The target is a thiamine-binding protein from a Thermoprotei archaeon, and the sequence used may be just one domain of it. The site combines helical surface, nearby loops and a little strand, with acidic and basic side chains set among hydrophobic ones. The binder is an antibody Fv.

Target sequence: MQLGKVLNIVEDGKVVHVSITIIPLGVGTSISHYVAKTVEILEELGYKPIVGPSETSFELRSLEELGKIIRKIHDTIHSMGVQRIITAIMIDDRRDKYQPLEAKVEKVKYLRRTIKRRPLGVI

Starting binder: VH: EVQLVESGGGLVQPGGSLRLSCAASGFTFSLGVMTWVRQAPGKGLEWIGYIKILLDTAYYASWAKSRSTISRDTSKNTVYLQMGSLRAEDMAVYYCARLKIRGYAYLDAWGQGTTVTVSS VL: AIRMTQSPSSFSASTGDRVTITCQASESIGKTLSWYQQKPGKAPKLLIYYASTLQSGVPSRFSGSGSGTDFTLTISSLQPEDFATYYCAQDYGSYRSPGVFGGGTKVEIK

Co-folded model of the target and the binder:
């Protein structure tokens, strides 16, 4: 471990895929505003989020970035009047080969077309 | 309006080092992504690296990684480039620029540059 | 890493000419391409992002087109202030090739 290294060093070419689901409590049915704000924050922080039906996904260079990202999102949503937030986070840390998020989406679409009588994705 | 002002250029000897500053104003600096780009005399633009200010994380071109450090001081709204083991090919104008993302990424604001001359 | 090839490297033109500059990516980048203008002794200036979207304050004689690997910057009627070097660049949103610039195209007065 190189404890004396500059803390802002980023690993070459490696990415971690993260999906987050932000669940603001006590806000009724209008949650799309909070999703839009989350996307804005991620873009401001230098990420390119992809919004799915239940989650917002993006690539990280390292897991150490995640805590500051989530804190910024939570602080912002709190400032919008939300007093309680539940956030689900899924981390896909694949170290055997690089695969961008776009390729993952296309791979699932392909596999669904080729799989017969097999249930997809019991996670 | 966004303003970026580079400083710290000048004459350096081969094997020496440089430390450039980029003072920023006109936007929320702590949320910014700041980029260093250089241009050798008569040549095109060459990317060096960038830093995500809030996260204090930097990314470098492969050629720059072993001898470059990009850092920031949020109390001064300033980004720094340090580069060691300088060679003649490092003679260039060094620019800082702001990366903007709105679904796509682009460098929407540039400083005027600071010149680094490398001579024996 | 993605390579960006610009052509021509330079050419001469007259005020009023229609000017076309091309940029080719070594692999498909969708529309994640920007165009920059640089005058001698000055910093680059953003003209166009997302292949065809004009930056605020850029004259309407500038336009961009293309997607995939082939991109074009067009100046419909060249003005005296348009004699400059033009660079294409791939979008920073890709970890594969962030900040890749083309070699530039110098537009000179005839």
């Amino acid at each position: 471990m190189q404890l004396g290294k500059v803390l802002n060093i980023v690993e070459d070419g490696k990415v971690v895929h993260v999906s987050i689901t932000i669940i603001p409590l006590g806000v009724g049915t209008s949650i799309s505003h909070y999703v839009a704000k989350t996307v804005e924050i991620l873009e401001e922080l230098g990420y390119k989020p992809i919004v799915g039906p239940s989650e917002t996904s993006f690539e990280l260079r390292s897991l150490e970035e995640l805590g500051k990202i989530i804190r910024k999102i939570h602080d912002t949503i709190h400032s919008m009047g939300v007093q309680r937030i539940i956030t689900a986070i899924m981390i896909d840390d694949r170290r055997d080969k690089y695969q961008p998020l776009e390729a993952k989406v296309e791979k699932v679409k392909y596999l669904r077309r080729t799989i017969k009588r097999r249930p997809l994705g019991v996670i | 309006e966004v303003q970026l002002v580079e400083s710290g250029g000048g004459l350096v000897q081969p094997g020496g080092s440089l430390r450039l500053s980029c003072a920023a104003s006109g936007f929320t600096f702590s949320l910014g992504v700041m980029t260093w780009v250089r241009q050798a005399p008569g040549k095109g633009l060459e990317w060096i690296g960038y830093i995500k200010i809030l996260l204090d994380t930097a990314y470098y071109a492969s050629w720059a990684k072993s001898r470059s450090t990009i850092s920031r001081d949020t109390s001064k709204n300033t980004v720094y480039l340090q580069m060691g083991s300088l060679r003649a090919e490092d003679m260039a104008v060094y620019y800082c620029a702001r990366l903007k993302i709105r679904g796509y990424a682009y460098l929407d604001a540039w400083g005027q540059g600071t010149t680094v001359t490398v001579s024996s | 890493a993605i390579r960006m090839t610009q052509s021509p490297s330079s050419f001469s033109a007259s005020t009023g000419d229609r000017v076309t500059i091309t940029c080719q990516a070594s692999e498909s980048i969708g529309k994640t391409l920007s165009w920059y203008q640089q005058k001698p002794g000055k910093a680059p200036k953003l003209l166009i992002y997302y292949a065809s979207t004009l930056q605020s304050g850029v004259p309407s004689r500038f336009s961009g087109s293309g997607s995939g690997t082939d991109f074009t910057l067009t100046i419909s009627s060249l003005q005296p202030e348009d004699f400059a070097t033009y660079y294409c660049a791939q979008d920073y949103g890709s970890y594969r090739s962030p900040g890749v610039f083309g070699g530039g195209t110098k537009v000179e007065i005839k």

Binder residues carry H: for the heavy chain or L: for the light chain, and target residues have no prefix. Numbering is sequential along each chain and follows no antibody scheme. All structures and binding outcomes here are computational predictions, and none has been measured. Each mutant is built on and compared with the reference, the best design up to that point.

## Mutant 1

With H:L31F + L:Y95K, the modelled interface is about unchanged. In CDR-H1, H:L31 packs against E44 and K72, while phenylalanine keeps only K72. In CDR-L3, lysine gives up the contact that L:Y95 makes with V15. The pose shifts and seems to absorb these losses. The starting design remains the reference.

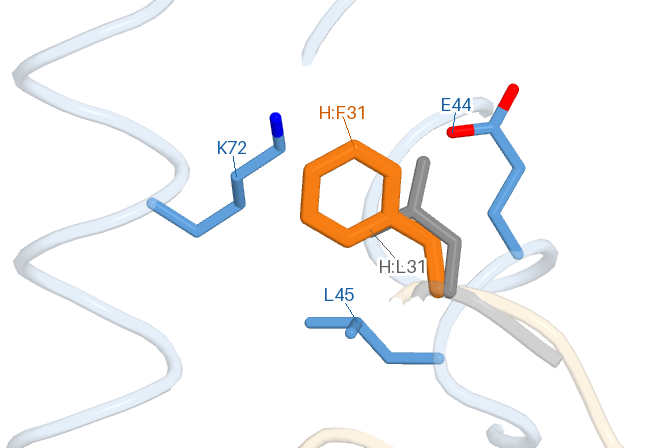
H:L31F near E44, L45 and K72, with the old side chain gray, the new one orange and target residues blue. Only one of the repeated predictions is pictured each time, with dashes for its possible hydrogen bonds; a bond that most other predictions lack is treated as absent in the text.

## Mutant 2

H:Y50R makes the modelled interface deteriorate. The CDR-H2 tyrosine hydrogen-bonds to R61, and with arginine there the complex has no reliable predicted arrangement. Placing a positive charge beside R61 in place of a hydrogen-bond partner is a plausible cause. The tyrosine stays.

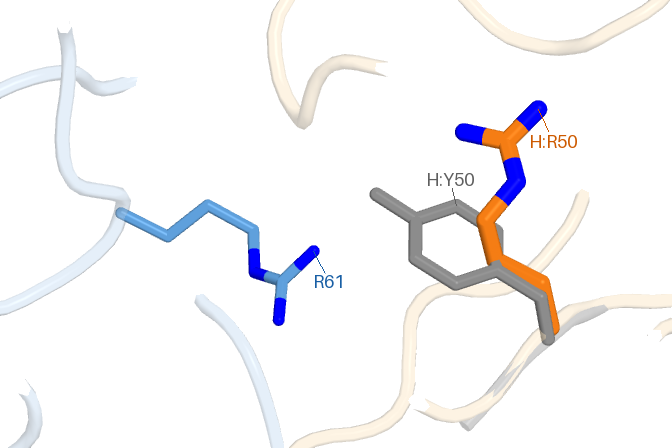
H:Y50R beside R61, with the mutant laid onto the reference pose.

## Mutant 3

With H:L54F, the modelled interface improves. This CDR-H2 leucine rests against L45 and K72, and phenylalanine reaches K68 as well. Lysines have long hydrocarbon stems, so together with L45 they can form a bed for a nonpolar side chain. The pose also moves and H:Y59 gains a hydrogen bond to E65, so the benefit may not come from the ring itself. This mutant becomes the reference.

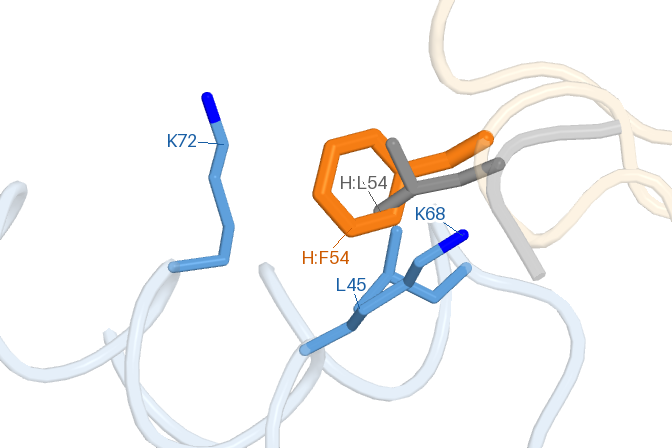
H:L54F with L45, K68 and K72.

## Mutant 4

H:L31D + H:K52Q improves the modelled interface. Where H:L31 only packs against K72, aspartate forms a salt bridge with it, although it also lies against the like-charged E44. In CDR-H2, H:K52 touches G46 and hydrogen-bonds to its backbone, whereas glutamine bonds to the L45 backbone and to Y47. As the pose adjusts, H:T57 replaces H:Y59 as the hydrogen-bond partner of E65.

Better polar pairing probably explains the gain, but this comparison cannot divide it between the mutations. Both enter the reference.

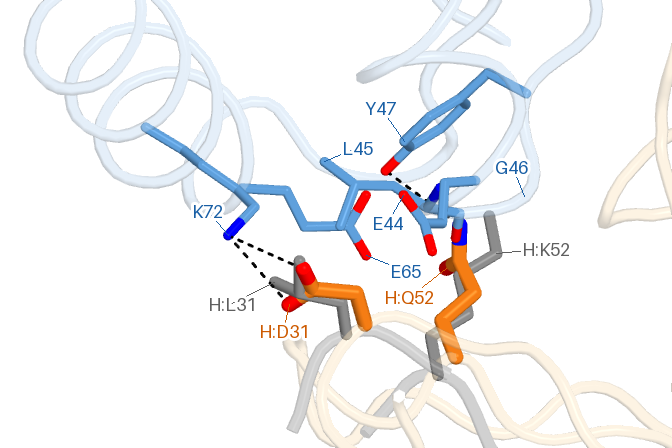
H:L31D + H:K52Q among E44, L45, G46, Y47, E65 and K72.

## Mutant 5

The mutation is H:L55V, and the modelled interface improves. Leucine at this CDR-H2 position touches Y47, E65, K68 and I69, while the shorter valine meets only E65. The binder repositions, so that H:D31 packs against L45, and H:Q52 both touches G46 and hydrogen-bonds to its backbone. Less bulk may let these neighbours seat better. H:V55 is carried forward.

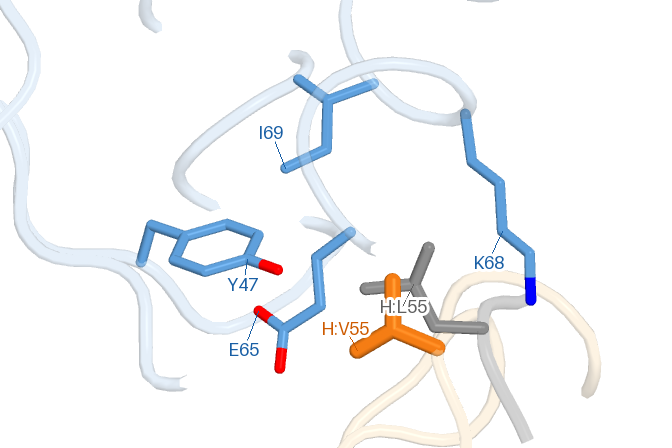
H:L55V with Y47, E65, K68 and I69.

## Mutant 6

H:R102K + L:I29G leaves the modelled interface much as it is, despite a shift in pose. Arginine and lysine at this CDR-H3 position both just graze E43, and the CDR-L1 position has no lasting target contact as either isoleucine or glycine. Both appear peripheral, and neither mutation is kept.

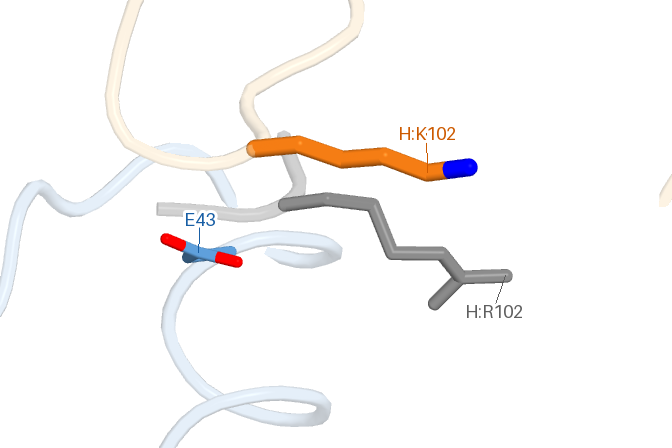
H:R102K near E43.

## Mutant 7

Under H:I101S + L:R96T, the modelled interface deteriorates. H:I101 in CDR-H3 packs against E43, G46 and K48, but the small, polar serine only brushes E43 and Y47. In CDR-L3, a faint contact with Y98 gives way to a faint one with D12. The pose changes and H:D31 leaves L45. Losing the isoleucine's packing is the likelier cause, though it is not tested alone. The reference stands.

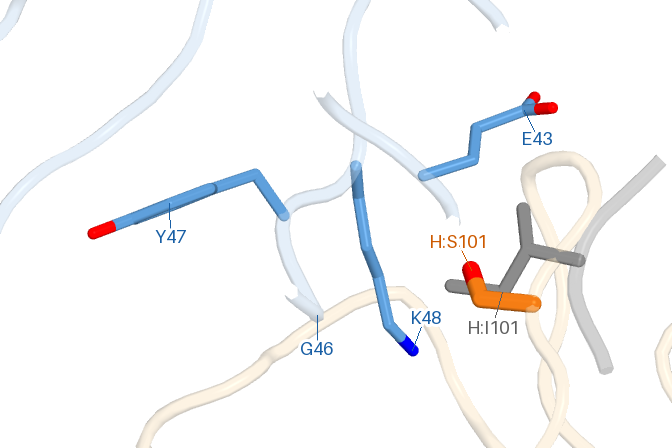
H:I101S with E43, G46, Y47 and K48.

## Mutant 8

With H:T57E + L:Y95V, the modelled interface deteriorates sharply. H:T57 in CDR-H2 lies against R61 and hydrogen-bonds to E65. Glutamate makes a salt bridge with R61 but loses the bond to E65, itself an acid. L:Y95 packs against V15 and Y98, while valine only skims V15, Y47 and E59.

In the altered pose, H:Q52 also loses its bond to the L45 backbone and its packing on G46. The new salt bridge apparently cannot offset all this. Either mutation could be responsible, and both are dropped.

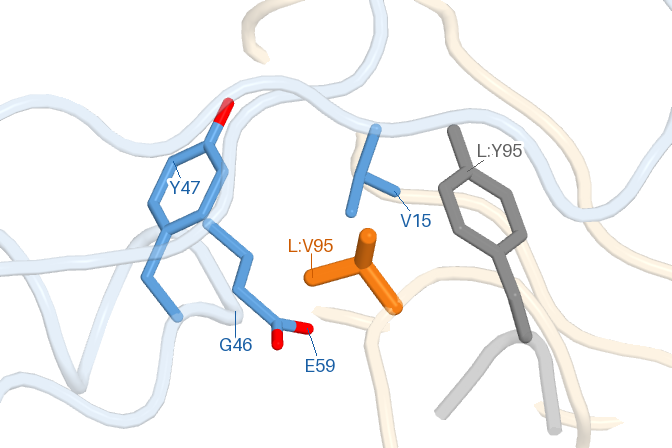
L:Y95V with V15, G46, Y47 and E59, with the reference binder laid onto the mutant pose.

## Mutant 9

H:G103R + H:Y104A has little effect on the modelled interface, though the pose moves. H:G103 in CDR-H3 hydrogen-bonds to E43 through its backbone, and arginine preserves this bond, which needs no particular side chain. Neither H:Y104 nor its alanine replacement steadily touches the target. The reference is retained.

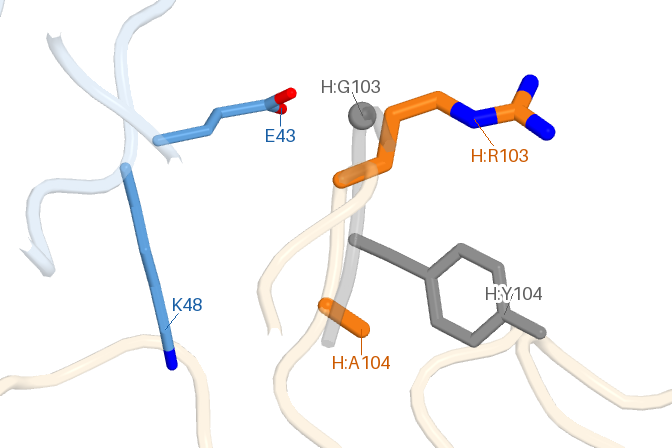
H:G103R + H:Y104A near E43 and K48.

## Mutant 10

On introducing H:G32H, the modelled interface deteriorates severely. The CDR-H1 glycine makes only glancing contact with E44, yet with histidine no binding mode is predicted with confidence. That light contact does not explain the loss. There may be no room for a ring, or the loop may need glycine's backbone freedom. H:G32 stays.

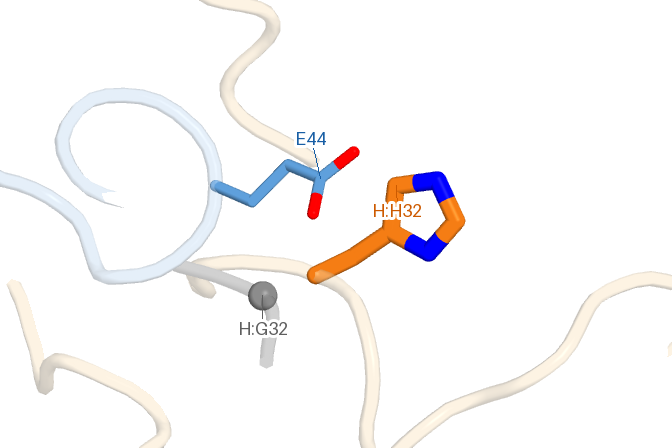
H:G32H near E44.

## Mutant 11

With H:R102K alone, the modelled interface holds level. Lysine keeps the positive charge and the marginal contact with E43. The pose shifts and framework residue H:K65 comes to rest against D12, without a net benefit. The mutation is not adopted.

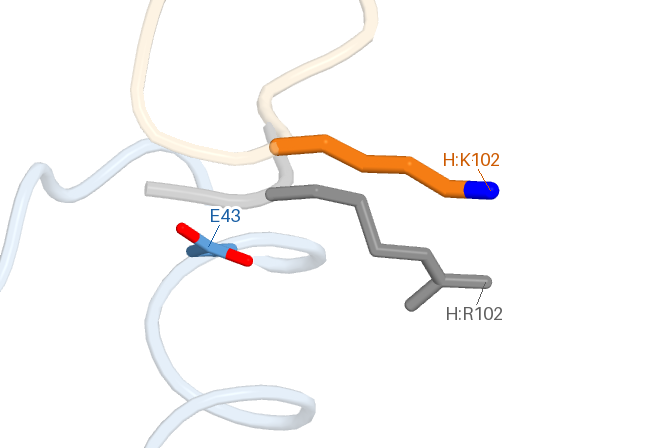
The single mutation H:R102K beside E43.

## Mutant 12

H:D31Q + H:Q52I causes the modelled interface to deteriorate steeply, leaving no dependable pose. Neutral glutamine cannot reproduce the salt bridge from H:D31 to K72. Isoleucine has no polar group to replace the hydrogen bonds from H:Q52 to the L45 and G46 backbone. Either loss, or both, could account for the result, and the reference is kept.

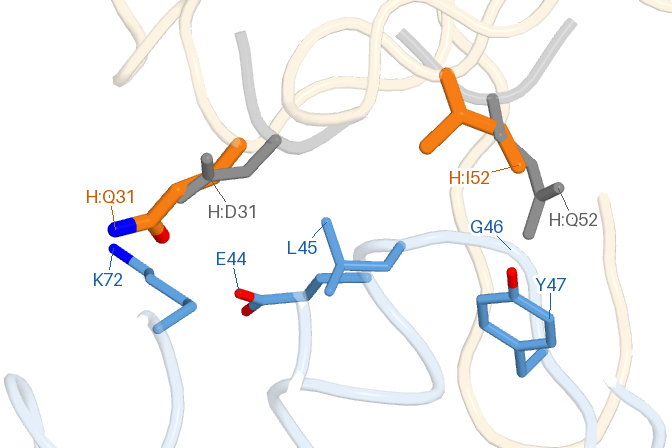
H:D31Q + H:Q52I among E44, L45, G46, Y47 and K72.

## Mutant 13

For H:Q52T + H:I101D, the modelled interface deteriorates greatly and the binder's placement becomes uncertain. Threonine is polar but probably too short to reach the backbone groups that H:Q52 binds. Aspartate replaces the nonpolar packing of H:I101 with a negative charge, which might pair with K48 but would also sit near E43. Their separate effects are unknown, and neither is carried forward.

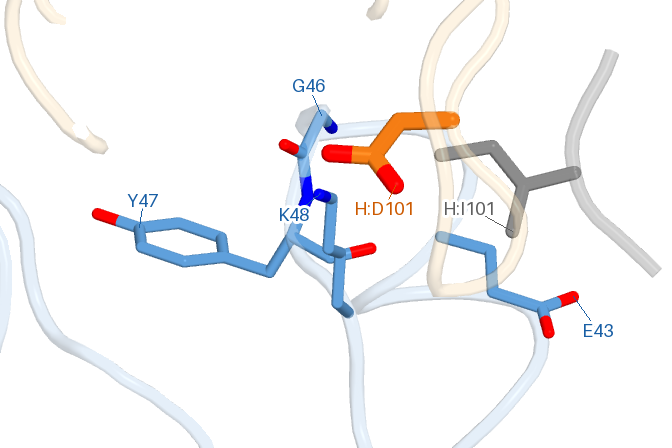
H:I101D with E43, G46, Y47 and K48.

## Mutant 14

L:T53S makes no appreciable difference to the modelled interface. This CDR-L2 position has no persistent target contact before or after, so removing a methyl group is expected to matter little. The reference stays the same.

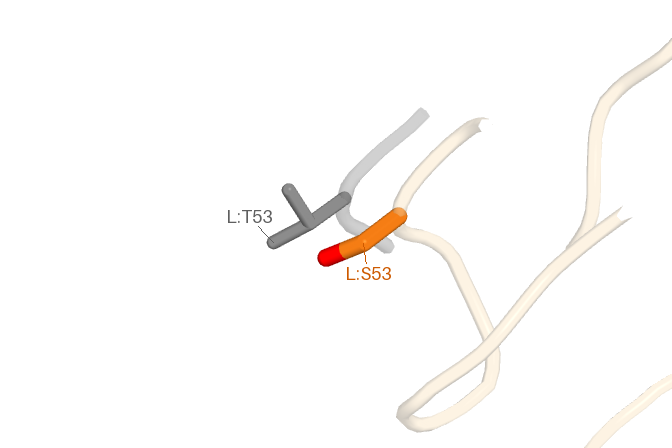
L:T53S, with no target residue close enough to be drawn.

## Mutant 15

With H:D31L + H:F54L, which restores both starting leucines, the modelled interface deteriorates. H:L31 packs against E44, L45 and K72 but cannot form the salt bridge. H:L54 keeps L45 and K68 and adds a backbone hydrogen bond to K68, but loses K72. Both positions thus give up an interaction with K72, which may explain the decline. The shifted pose also takes H:Q52 out of its packing on G46 and brings H:R72 near the like-charged K68. The pair is discarded.

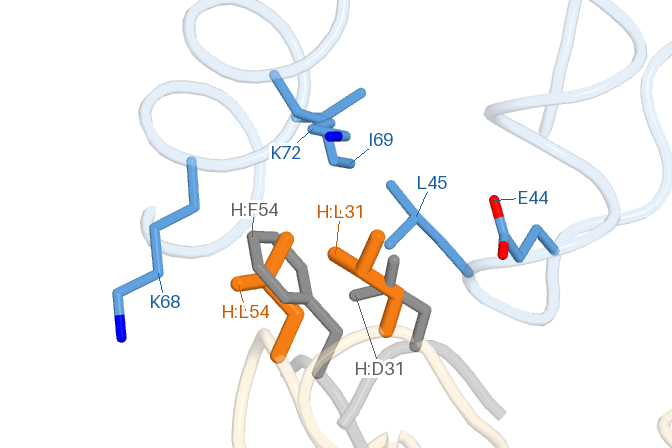
H:D31L + H:F54L among E44, L45, K68, I69 and K72.

## Mutant 16

H:F54L by itself leaves the modelled interface roughly unchanged. Leucine again trades packing on K72 for a backbone hydrogen bond to K68. The pose moves, H:R72 approaches K68, and H:D31 loses L45.

The advantage of phenylalanine in mutant 3 therefore seems to depend on the surrounding residues. The result also points to H:D31L as the damaging step in mutant 15, suggesting that the K72 salt bridge outweighs the repulsion from E44. The reference keeps H:F54.

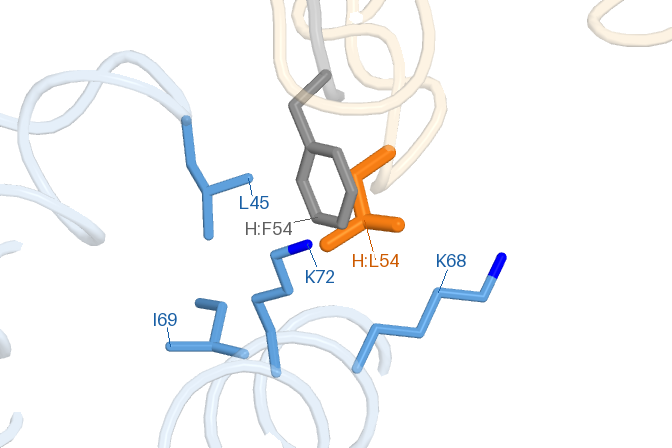
H:F54L with L45, K68, I69 and K72.

## Mutant 17

With H:F54P + H:I101F, the modelled interface deteriorates heavily and no convincing pose emerges. Proline is unlikely to cover L45, K68 and K72 as H:F54 does, and it may distort CDR-H2. Phenylalanine stays hydrophobic but may be too large for the space H:I101 fills against E43, G46 and K48. The cause cannot be assigned to one of them, and neither is kept.

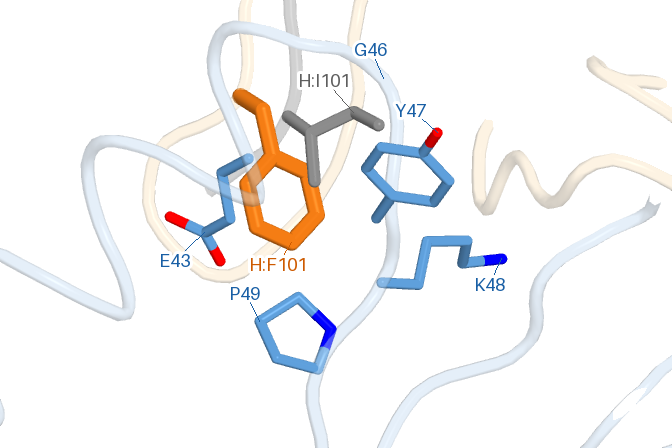
H:I101F with E43, G46, Y47, K48 and P49, with the mutant laid onto the reference pose.

## Final design

The best design is mutant 5, which carries H:L31D + H:K52Q + H:L54F + H:L55V on an unchanged light chain. Its modelled interface is confidently predicted and greatly improved over the start.

Final binder: VH: EVQLVESGGGLVQPGGSLRLSCAASGFTFSDGVMTWVRQAPGKGLEWIGYIQIFVDTAYYASWAKSRSTISRDTSKNTVYLQMGSLRAEDMAVYYCARLKIRGYAYLDAWGQGTTVTVSS VL: AIRMTQSPSSFSASTGDRVTITCQASESIGKTLSWYQQKPGKAPKLLIYYASTLQSGVPSRFSGSGSGTDFTLTISSLQPEDFATYYCAQDYGSYRSPGVFGGGTKVEIK

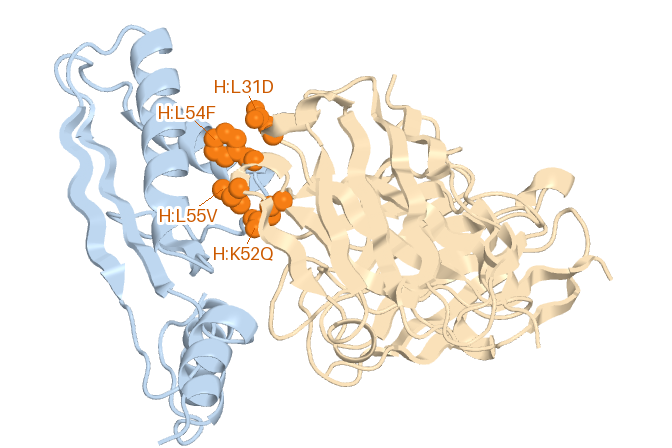
The final complex, with the target pale blue, the binder pale orange and side chains that differ from the start as orange spheres.

## What this target wants from a binder

The predictions favor an interface carried mainly by the heavy chain, around E43 to K48 and R61 to K72. They favor an acid at H:31 to pair with K72, and glutamine at H:52 to hydrogen-bond with the L45 and G46 backbone, although H:52 is never varied alone. H:54 suits a sizeable hydrophobic residue against L45 and K68, with phenylalanine and leucine about equal in the final setting. At H:55, the compact valine is preferred to leucine.

The models also support keeping H:G32 and H:Y50. On the less direct evidence of paired mutations, they favor the nonpolar H:I101 against E43, G46 and K48, and the small, polar H:T57 between R61 and E65. The light chain contributes L:Y95 against V15 and Y98, and an untested salt bridge from L:D91 to K48. The substitutions tried at H:102 to H:104, L:29 and L:53 are tolerated.

The predictions argue against arginine at H:50 near R61, histidine at H:32, and combinations that remove the hydrogen bonds of H:Q52 or the packing of H:I101. An added contact is not enough by itself, as the favored designs are those that leave the neighbouring interactions well seated.